Substitutions in a minibinder designed against a PhnB-like domain-containing protein

Target, a PhnB-like domain-containing protein: MPSLNPYISFKTEAREAMTFYQSVFGGDLDISTFSQFEGMVQDPAEQSLVMHAQLTTPDGFILMGADTPTGMDYAAPAGISVSVSGDDEAQLEGFWNALADGGTVVMPFETPPWGGRFGMLTDKFGIDWMVALNAATPDAA

Starting binder: QSEAERAADAALDAFAKRMMEYVLKNKGYSKRELEKLLRKHKKGLRKTKRKLVRRIFRTLIRVQEEKLREMQ

All structures and binding effects below were computed, not measured.

1. The p.Ile56Trp + p.Phe57Met variant was predicted to bind less well than the starting design. Both original residues, in the binder's third helix, had rested against target Phe37, and Ile56 also met target Met51. The variant could not be placed reliably on the target, so its contacts were unknown. Tryptophan may have been too bulky for the site.

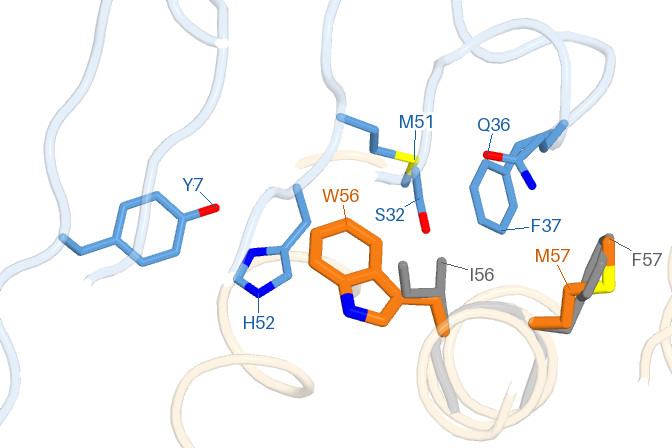
Binder p.Ile56Trp + p.Phe57Met near target Phe37 and Met51, with old side chains gray, new ones orange and target residues blue. Throughout, dashed lines are the polar contacts of just the one model drawn; a bond that most other predictions lack is treated as absent in the text.

2. Predicted affinity for p.His41Asn + p.Leu52Arg + p.Phe57Val + p.Leu60Lys fell sharply, and no dependable binding geometry emerged. Binder His41 had hydrogen-bonded to the target's Glu38 backbone, Leu52 had touched target Asp30 and Gln54, and Phe57 and Leu60 had covered target Phe37. Shrinking one side chain and adding charge at that hydrophobic patch probably contributed. The starting design was retained.

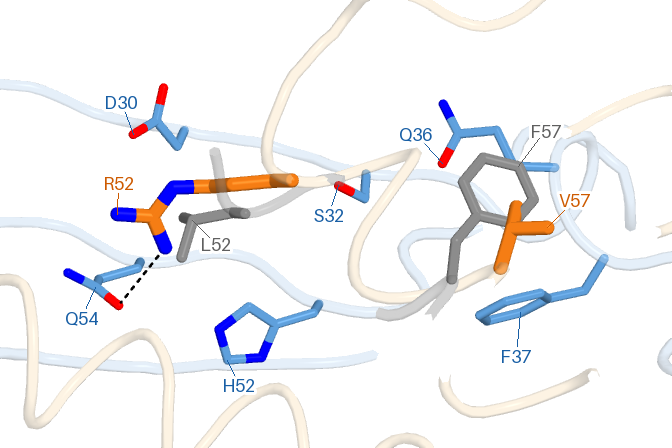
Binder p.Leu52Arg and p.Phe57Val near target Asp30, Phe37 and Gln54.

3. With p.Met19Asn + p.Met20Ala in place, the binder underperformed the starting design in the prediction. In the binder's first helix, Met19 had contacted target Phe34, Pro69 and Met72, and Met20 had met target Met40. The variant's placement was uncertain, but shorter side chains, one of them polar, would be expected to cover this nonpolar surface poorly.

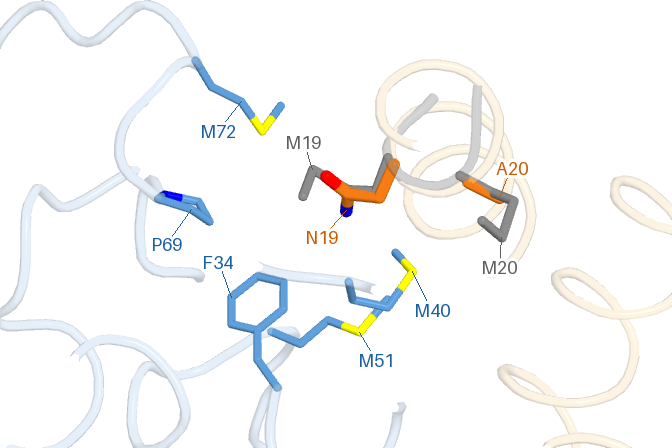
Binder p.Met19Asn + p.Met20Ala near target Phe34, Met40, Pro69 and Met72.

4. The p.Phe15His + p.Tyr22Trp substitutions yielded a binder predicted to grip the target much more firmly. Binder His15 kept phenylalanine's contacts with target Tyr7 and Ala66 and added a hydrogen bond to the target's Met51 backbone. Binder Trp22 gave up tyrosine's hydrogen bond to the target's Gly71 backbone but spread across Pro69, Gly71 and Met72, while binder Arg18 also reached Met72. The new polar anchor, the broader ring or both may have helped. This variant became the best design so far.

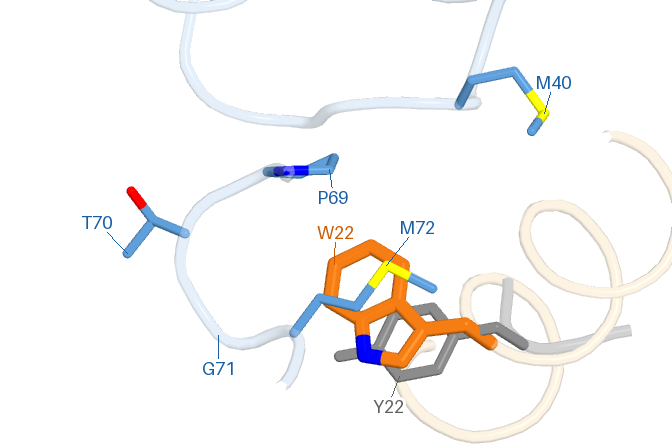
Binder p.Tyr22Trp near target Pro69, Gly71 and Met72.

5. The next variant, p.Lys43Glu + p.Leu52Asn, left predicted binding about the same. Binder position 43 had no stable target contact with either charge. Binder Asn52 replaced leucine's packing against target Asp30 and Gln54 with hydrogen bonds to both, apparently an even trade at this polar site. Neither substitution was kept.

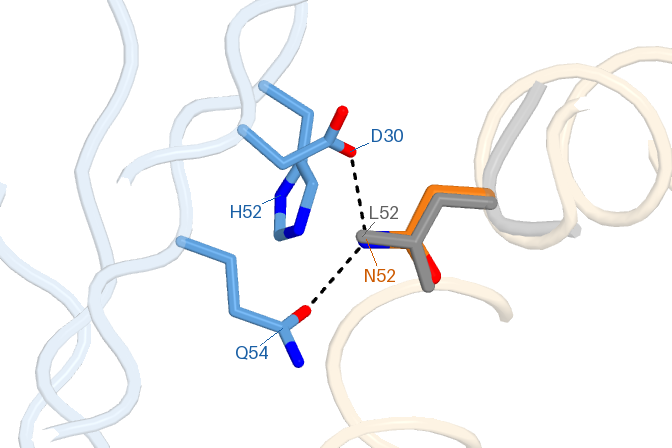
Binder p.Leu52Asn near target Asp30 and Gln54.

6. In the prediction, p.Glu3His + p.Leu37Ser + p.Lys40Glu + p.Arg50Ala seemed to hurt binding. Binder Glu40 lost lysine's salt bridge to target Glu38 and put like charges together. Binder Ala50 lost arginine's salt bridge to target Asp30 and its hydrogen bond to the Ile31 backbone. Binder His3 and Ser37 bonded to the target backbone at Met1 and Glu38, respectively, but apparently could not compensate.

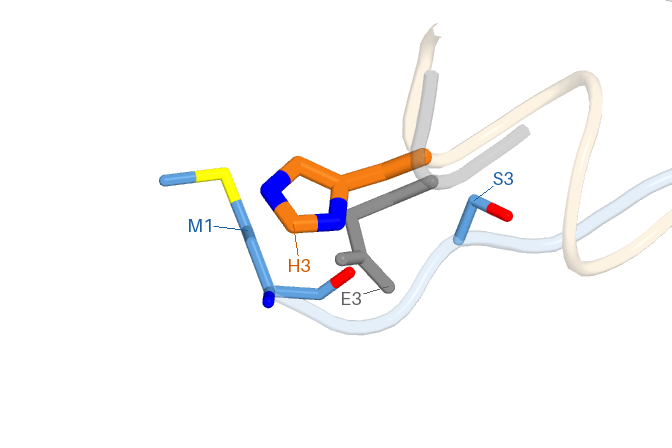
Binder p.Glu3His near target Met1 and Ser3.

7. Predicted affinity for p.Ala8Ser + p.Val23Leu + p.Lys40Glu + p.Val53Gln went down. Binder Ser8 gained a hydrogen bond to target Gln54 but left Met64, and binder Gln53 traded contact with target Phe37 for bonds to Ser32 and Gln36. Binder Leu23 still met target Met40. The salt bridge to target Glu38 was again lost, and the new hydrogen bonds seemed insufficient to replace it and the nonpolar contacts.

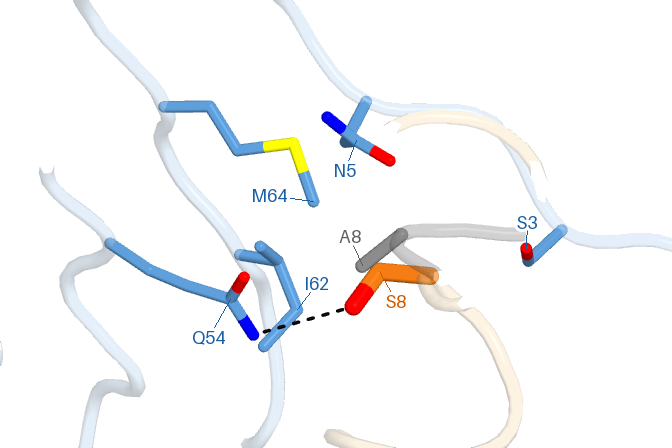
Binder p.Ala8Ser near target Gln54, Ile62 and Met64.

8. Carrying p.Ala7Leu + p.Ala10Leu + p.His15Arg + p.Lys43Arg, the binder was predicted to underperform the best design so far. Binder Arg15 lost histidine's contact with target Ala66 but hydrogen-bonded to the backbones of both Met51 and Asp67. Binder positions 10 and 43 stayed clear of the target. Binder Leu7 pressed against target Ser3, whose hydrogen bond with the binder's Glu3 backbone disappeared. Crowding there was possible, but no single cause was established.

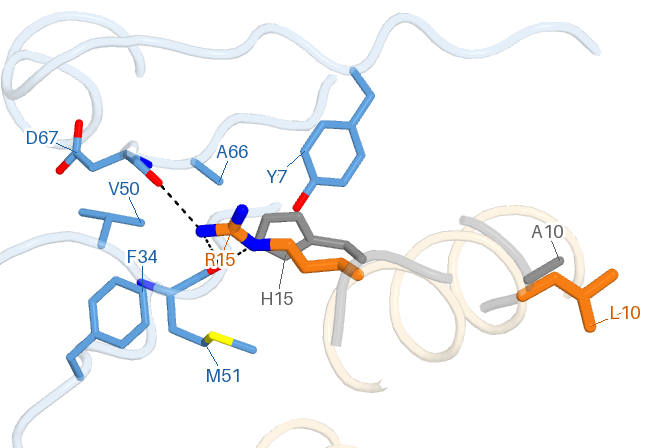
Binder p.His15Arg and p.Ala10Leu with target Tyr7, Met51, Ala66 and Asp67.

9. The p.Met19Val + p.Lys27Val + p.Val53Ile + p.Ile56Val combination gave a weaker predicted grip than the best design so far. Binder Val19 touched target Met40 and Met72 but no longer reached Phe34, Met51 or Pro69, suggesting that it was too short for methionine's pocket. Binder Ile53 and Val56 kept their partners, including target Phe37, and binder Val27 settled against target Gln42.

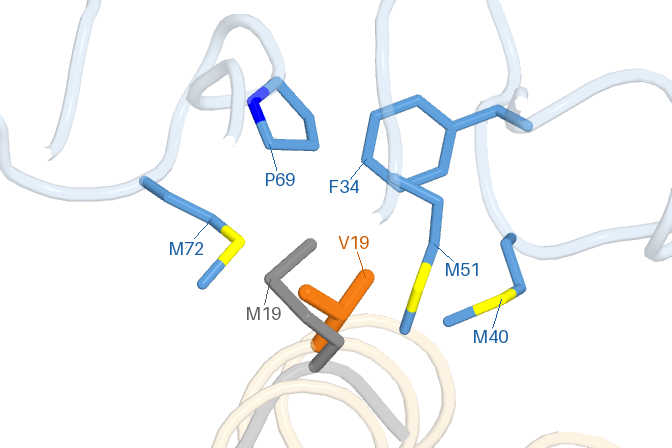
Binder p.Met19Val near target Phe34, Met40, Met51, Pro69 and Met72.

10. Another variant, p.Ala11Lys + p.Ala16Met, impaired predicted binding. Binder Lys11 added a hydrogen bond to target Asn5, and binder Met16 made fuller contact with target Met51. However, binder Ala4 and Ala8 lost target Ile62 and Met64, respectively, and binder His15 lost its bond to the Met51 backbone. The longer side chains may have displaced the first helix.

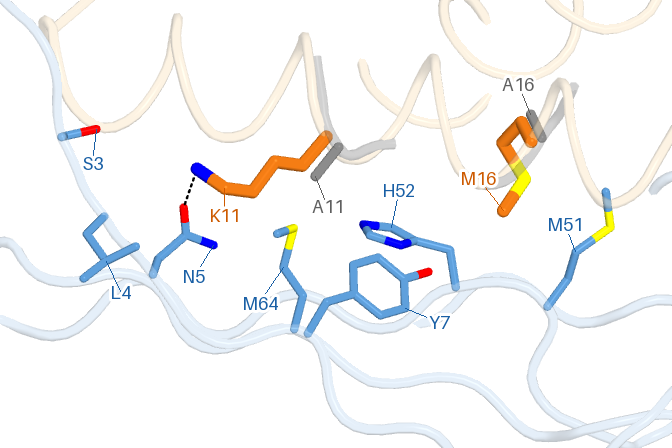
Binder p.Ala11Lys + p.Ala16Met near target Asn5, Met51 and Met64.

11. The p.Ala7Pro + p.Leu52His pair appeared to weaken modelled binding. Binder His52 kept leucine's neighbours and added a hydrogen bond to target Asp30. Binder Pro7 touched target Pro2 and Ser3, but binder Glu3 lost its links to target Met1 and Ser3, and binder Ala4 left target Ile62. Proline lacks the amide hydrogen used in helical bonding and may have distorted the start of the helix.

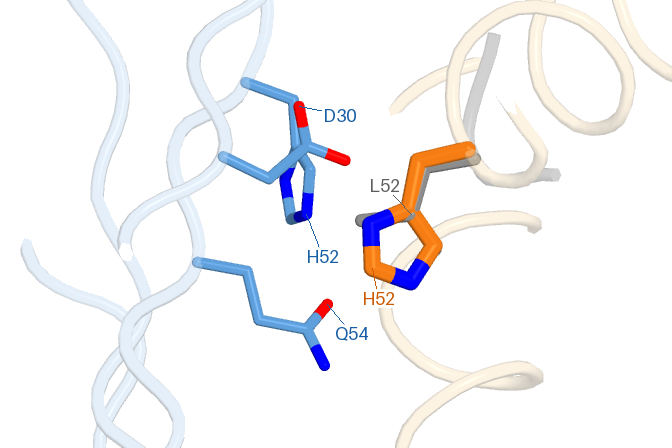
Binder p.Leu52His near target Asp30, His52 and Gln54.

12. Predicted affinity for p.Leu12Phe + p.Arg18Glu + p.Val23Ala + p.Leu37Ile dropped steeply. Binder Phe12, Glu18 and Ala23 still touched target His52, Met72 and Met40, respectively, and binder Ile37 lay against target Glu38. Binder Met20 lost target Met40, and binder Glu3 lost its bond to target Ser3. Thinner cover of Met40 or an acid near target Asp73 may have mattered, but the contacts did not account for so large a loss.

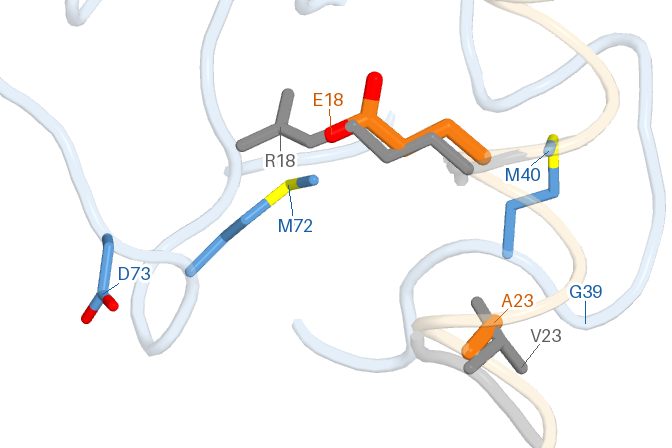
Binder p.Val23Ala and p.Arg18Glu near target Met40, Met72 and Asp73.

13. With p.Ala4Glu + p.Lys25Arg, the binder roughly matched the best design so far in the prediction. Binder Glu4 only grazed target Ile62 and nearby residues, where alanine had made steady contact, and binder position 25 stayed off the interface. These peripheral sites appeared tolerant, and neither substitution was adopted.

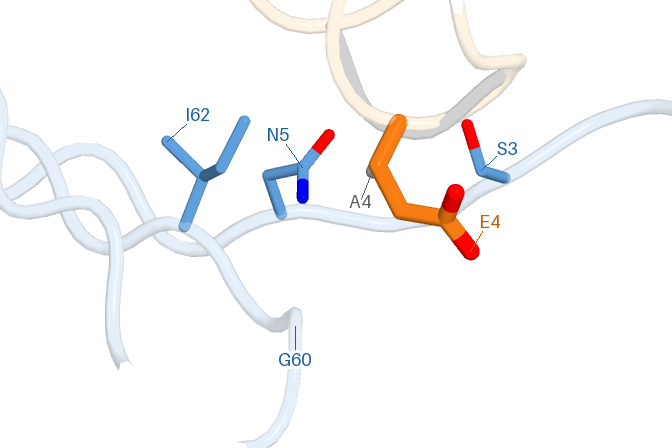
Binder p.Ala4Glu near target Ser3, Asn5, Gly60 and Ile62.

14. The p.His15Tyr + p.Arg18Phe + p.Met19Trp + p.Leu52His variant was predicted to hold the target far less firmly. Binder Tyr15 lost the hydrogen bond to the target's Met51 backbone. Binder Trp19 added target Met40 to methionine's partners, Phe18 stayed on target Met72, and His52 bonded to target Asp30. Binder Ala4 and Ala11 lost target Ile62 and Met64, suggesting that the three large rings shifted the first helix.

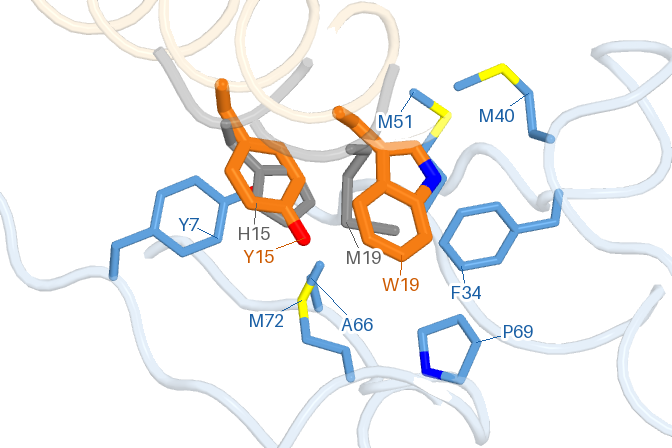
Binder p.Met19Trp and p.His15Tyr near target Tyr7, Phe34, Met51 and Met72.

15. Next, p.His15Arg + p.Asn26Lys + p.Tyr29Phe + p.Leu52Asn improved predicted binding. Binder Arg15 lay against target Tyr7, Met51 and Ala66 and donated hydrogen bonds to the Met51 and Asp67 backbones, while binder Ala11 gained target Tyr7. Binder Asn52 bonded to target Asp30 and Gln54, and binder Lys26 and Phe29 made no lasting contacts. Arg15 was a plausible contributor, but it had also appeared in the weaker variant 8, without the Ala66 contact, and Asn52 in the neutral variant 5. The gain therefore belonged to the combination, which became the best design so far.

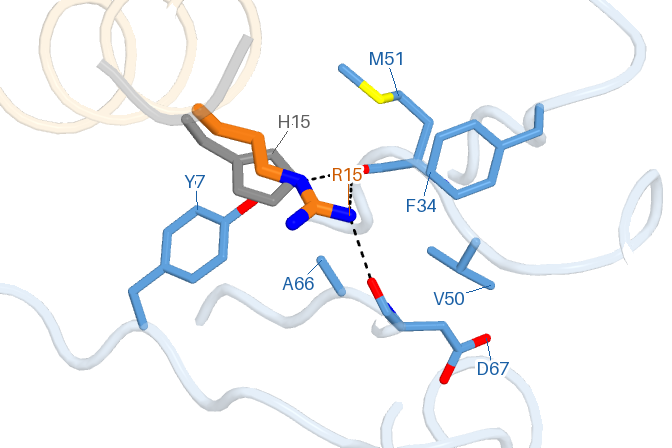
Binder p.His15Arg near target Tyr7, Met51, Ala66 and Asp67.

16. The p.Arg15Tyr + p.Lys40Arg + p.Asn52Thr + p.Ile56Tyr substitutions seemed to hurt predicted binding severely. Binder Tyr15 kept only target Tyr7, losing both backbone hydrogen bonds, and binder Thr52 bonded to target Asp30 but not Gln54. Binder Arg40 preserved the salt bridge to target Glu38. Binder Tyr56 additionally reached target His52, while binder Met19 lost target Met51. The missing hydrogen bonds and the added bulk were both plausible causes.

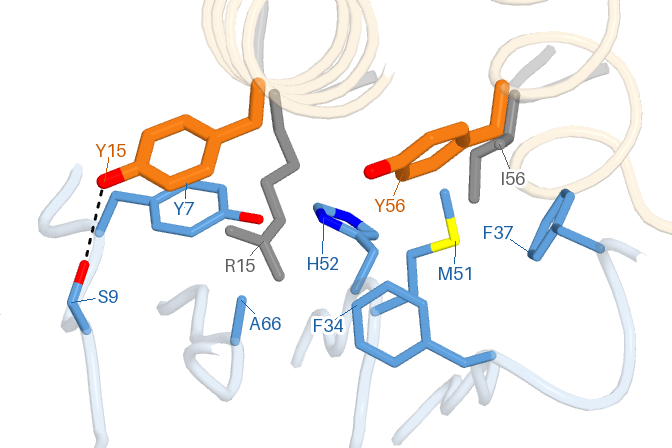
Binder p.Arg15Tyr and p.Ile56Tyr near target Tyr7, Phe37, Met51 and His52.

17. Predicted affinity for p.Arg15Lys + p.Arg50Lys fell far below that of the best design so far. Binder Lys15 touched only target Tyr7, and binder Lys50 kept the salt bridge to target Asp30 but lost the bond to the Ile31 backbone. Since both charges were preserved, the loss suggested that arginine's flat group of hydrogen-bond donors mattered at one or both sites.

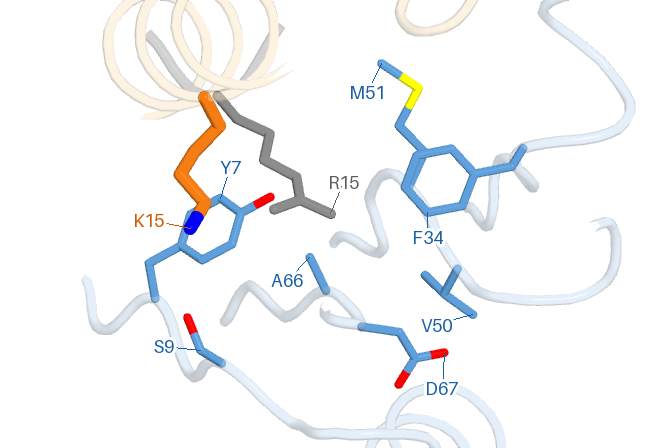
Binder p.Arg15Lys near target Tyr7, Met51, Ala66 and Asp67.

The best design overall was variant 15, which had a confidently modelled interface and far better predicted binding than the start. It differed from the start by p.Phe15Arg + p.Tyr22Trp + p.Asn26Lys + p.Tyr29Phe + p.Leu52Asn.

Final binder: QSEAERAADAALDARAKRMMEWVLKKKGFSKRELEKLLRKHKKGLRKTKRKNVRRIFRTLIRVQEEKLREMQ

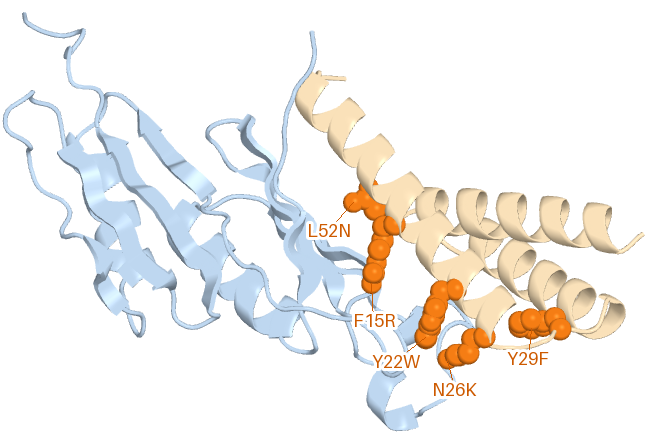
The final complex, with the target pale blue, the binder pale orange and side chains that differ from the start as orange spheres.

Although no substitution was tested alone, the predictions favored hydrophobic contacts combined with hydrogen bonds to the target's backbone. In the first helix, they favored arginine or histidine at binder position 15, bonding to the target's Met51 backbone. They also favored binder Met19 among target Phe34, Met51, Pro69 and Met72, Trp22 over target Pro69 to Met72, and Met20 and Val23 on target Met40. In the third helix, nonpolar binder Val53, Ile56, Phe57 and Leu60 covered target Phe37. The favored polar pairings were binder Lys40 with target Glu38, Arg50 with target Asp30 and the Ile31 backbone, and Asn52, or equally leucine, with target Asp30 and Gln54.

The predictions disfavored variants with tyrosine or lysine at binder position 15, replacements for Met19 or Arg50, an acid at position 40, or large rings at position 56. Polar residues against target Phe37, and proline or bulk in place of binder Ala7, Ala11 and Ala16, also accompanied weaker predicted binding.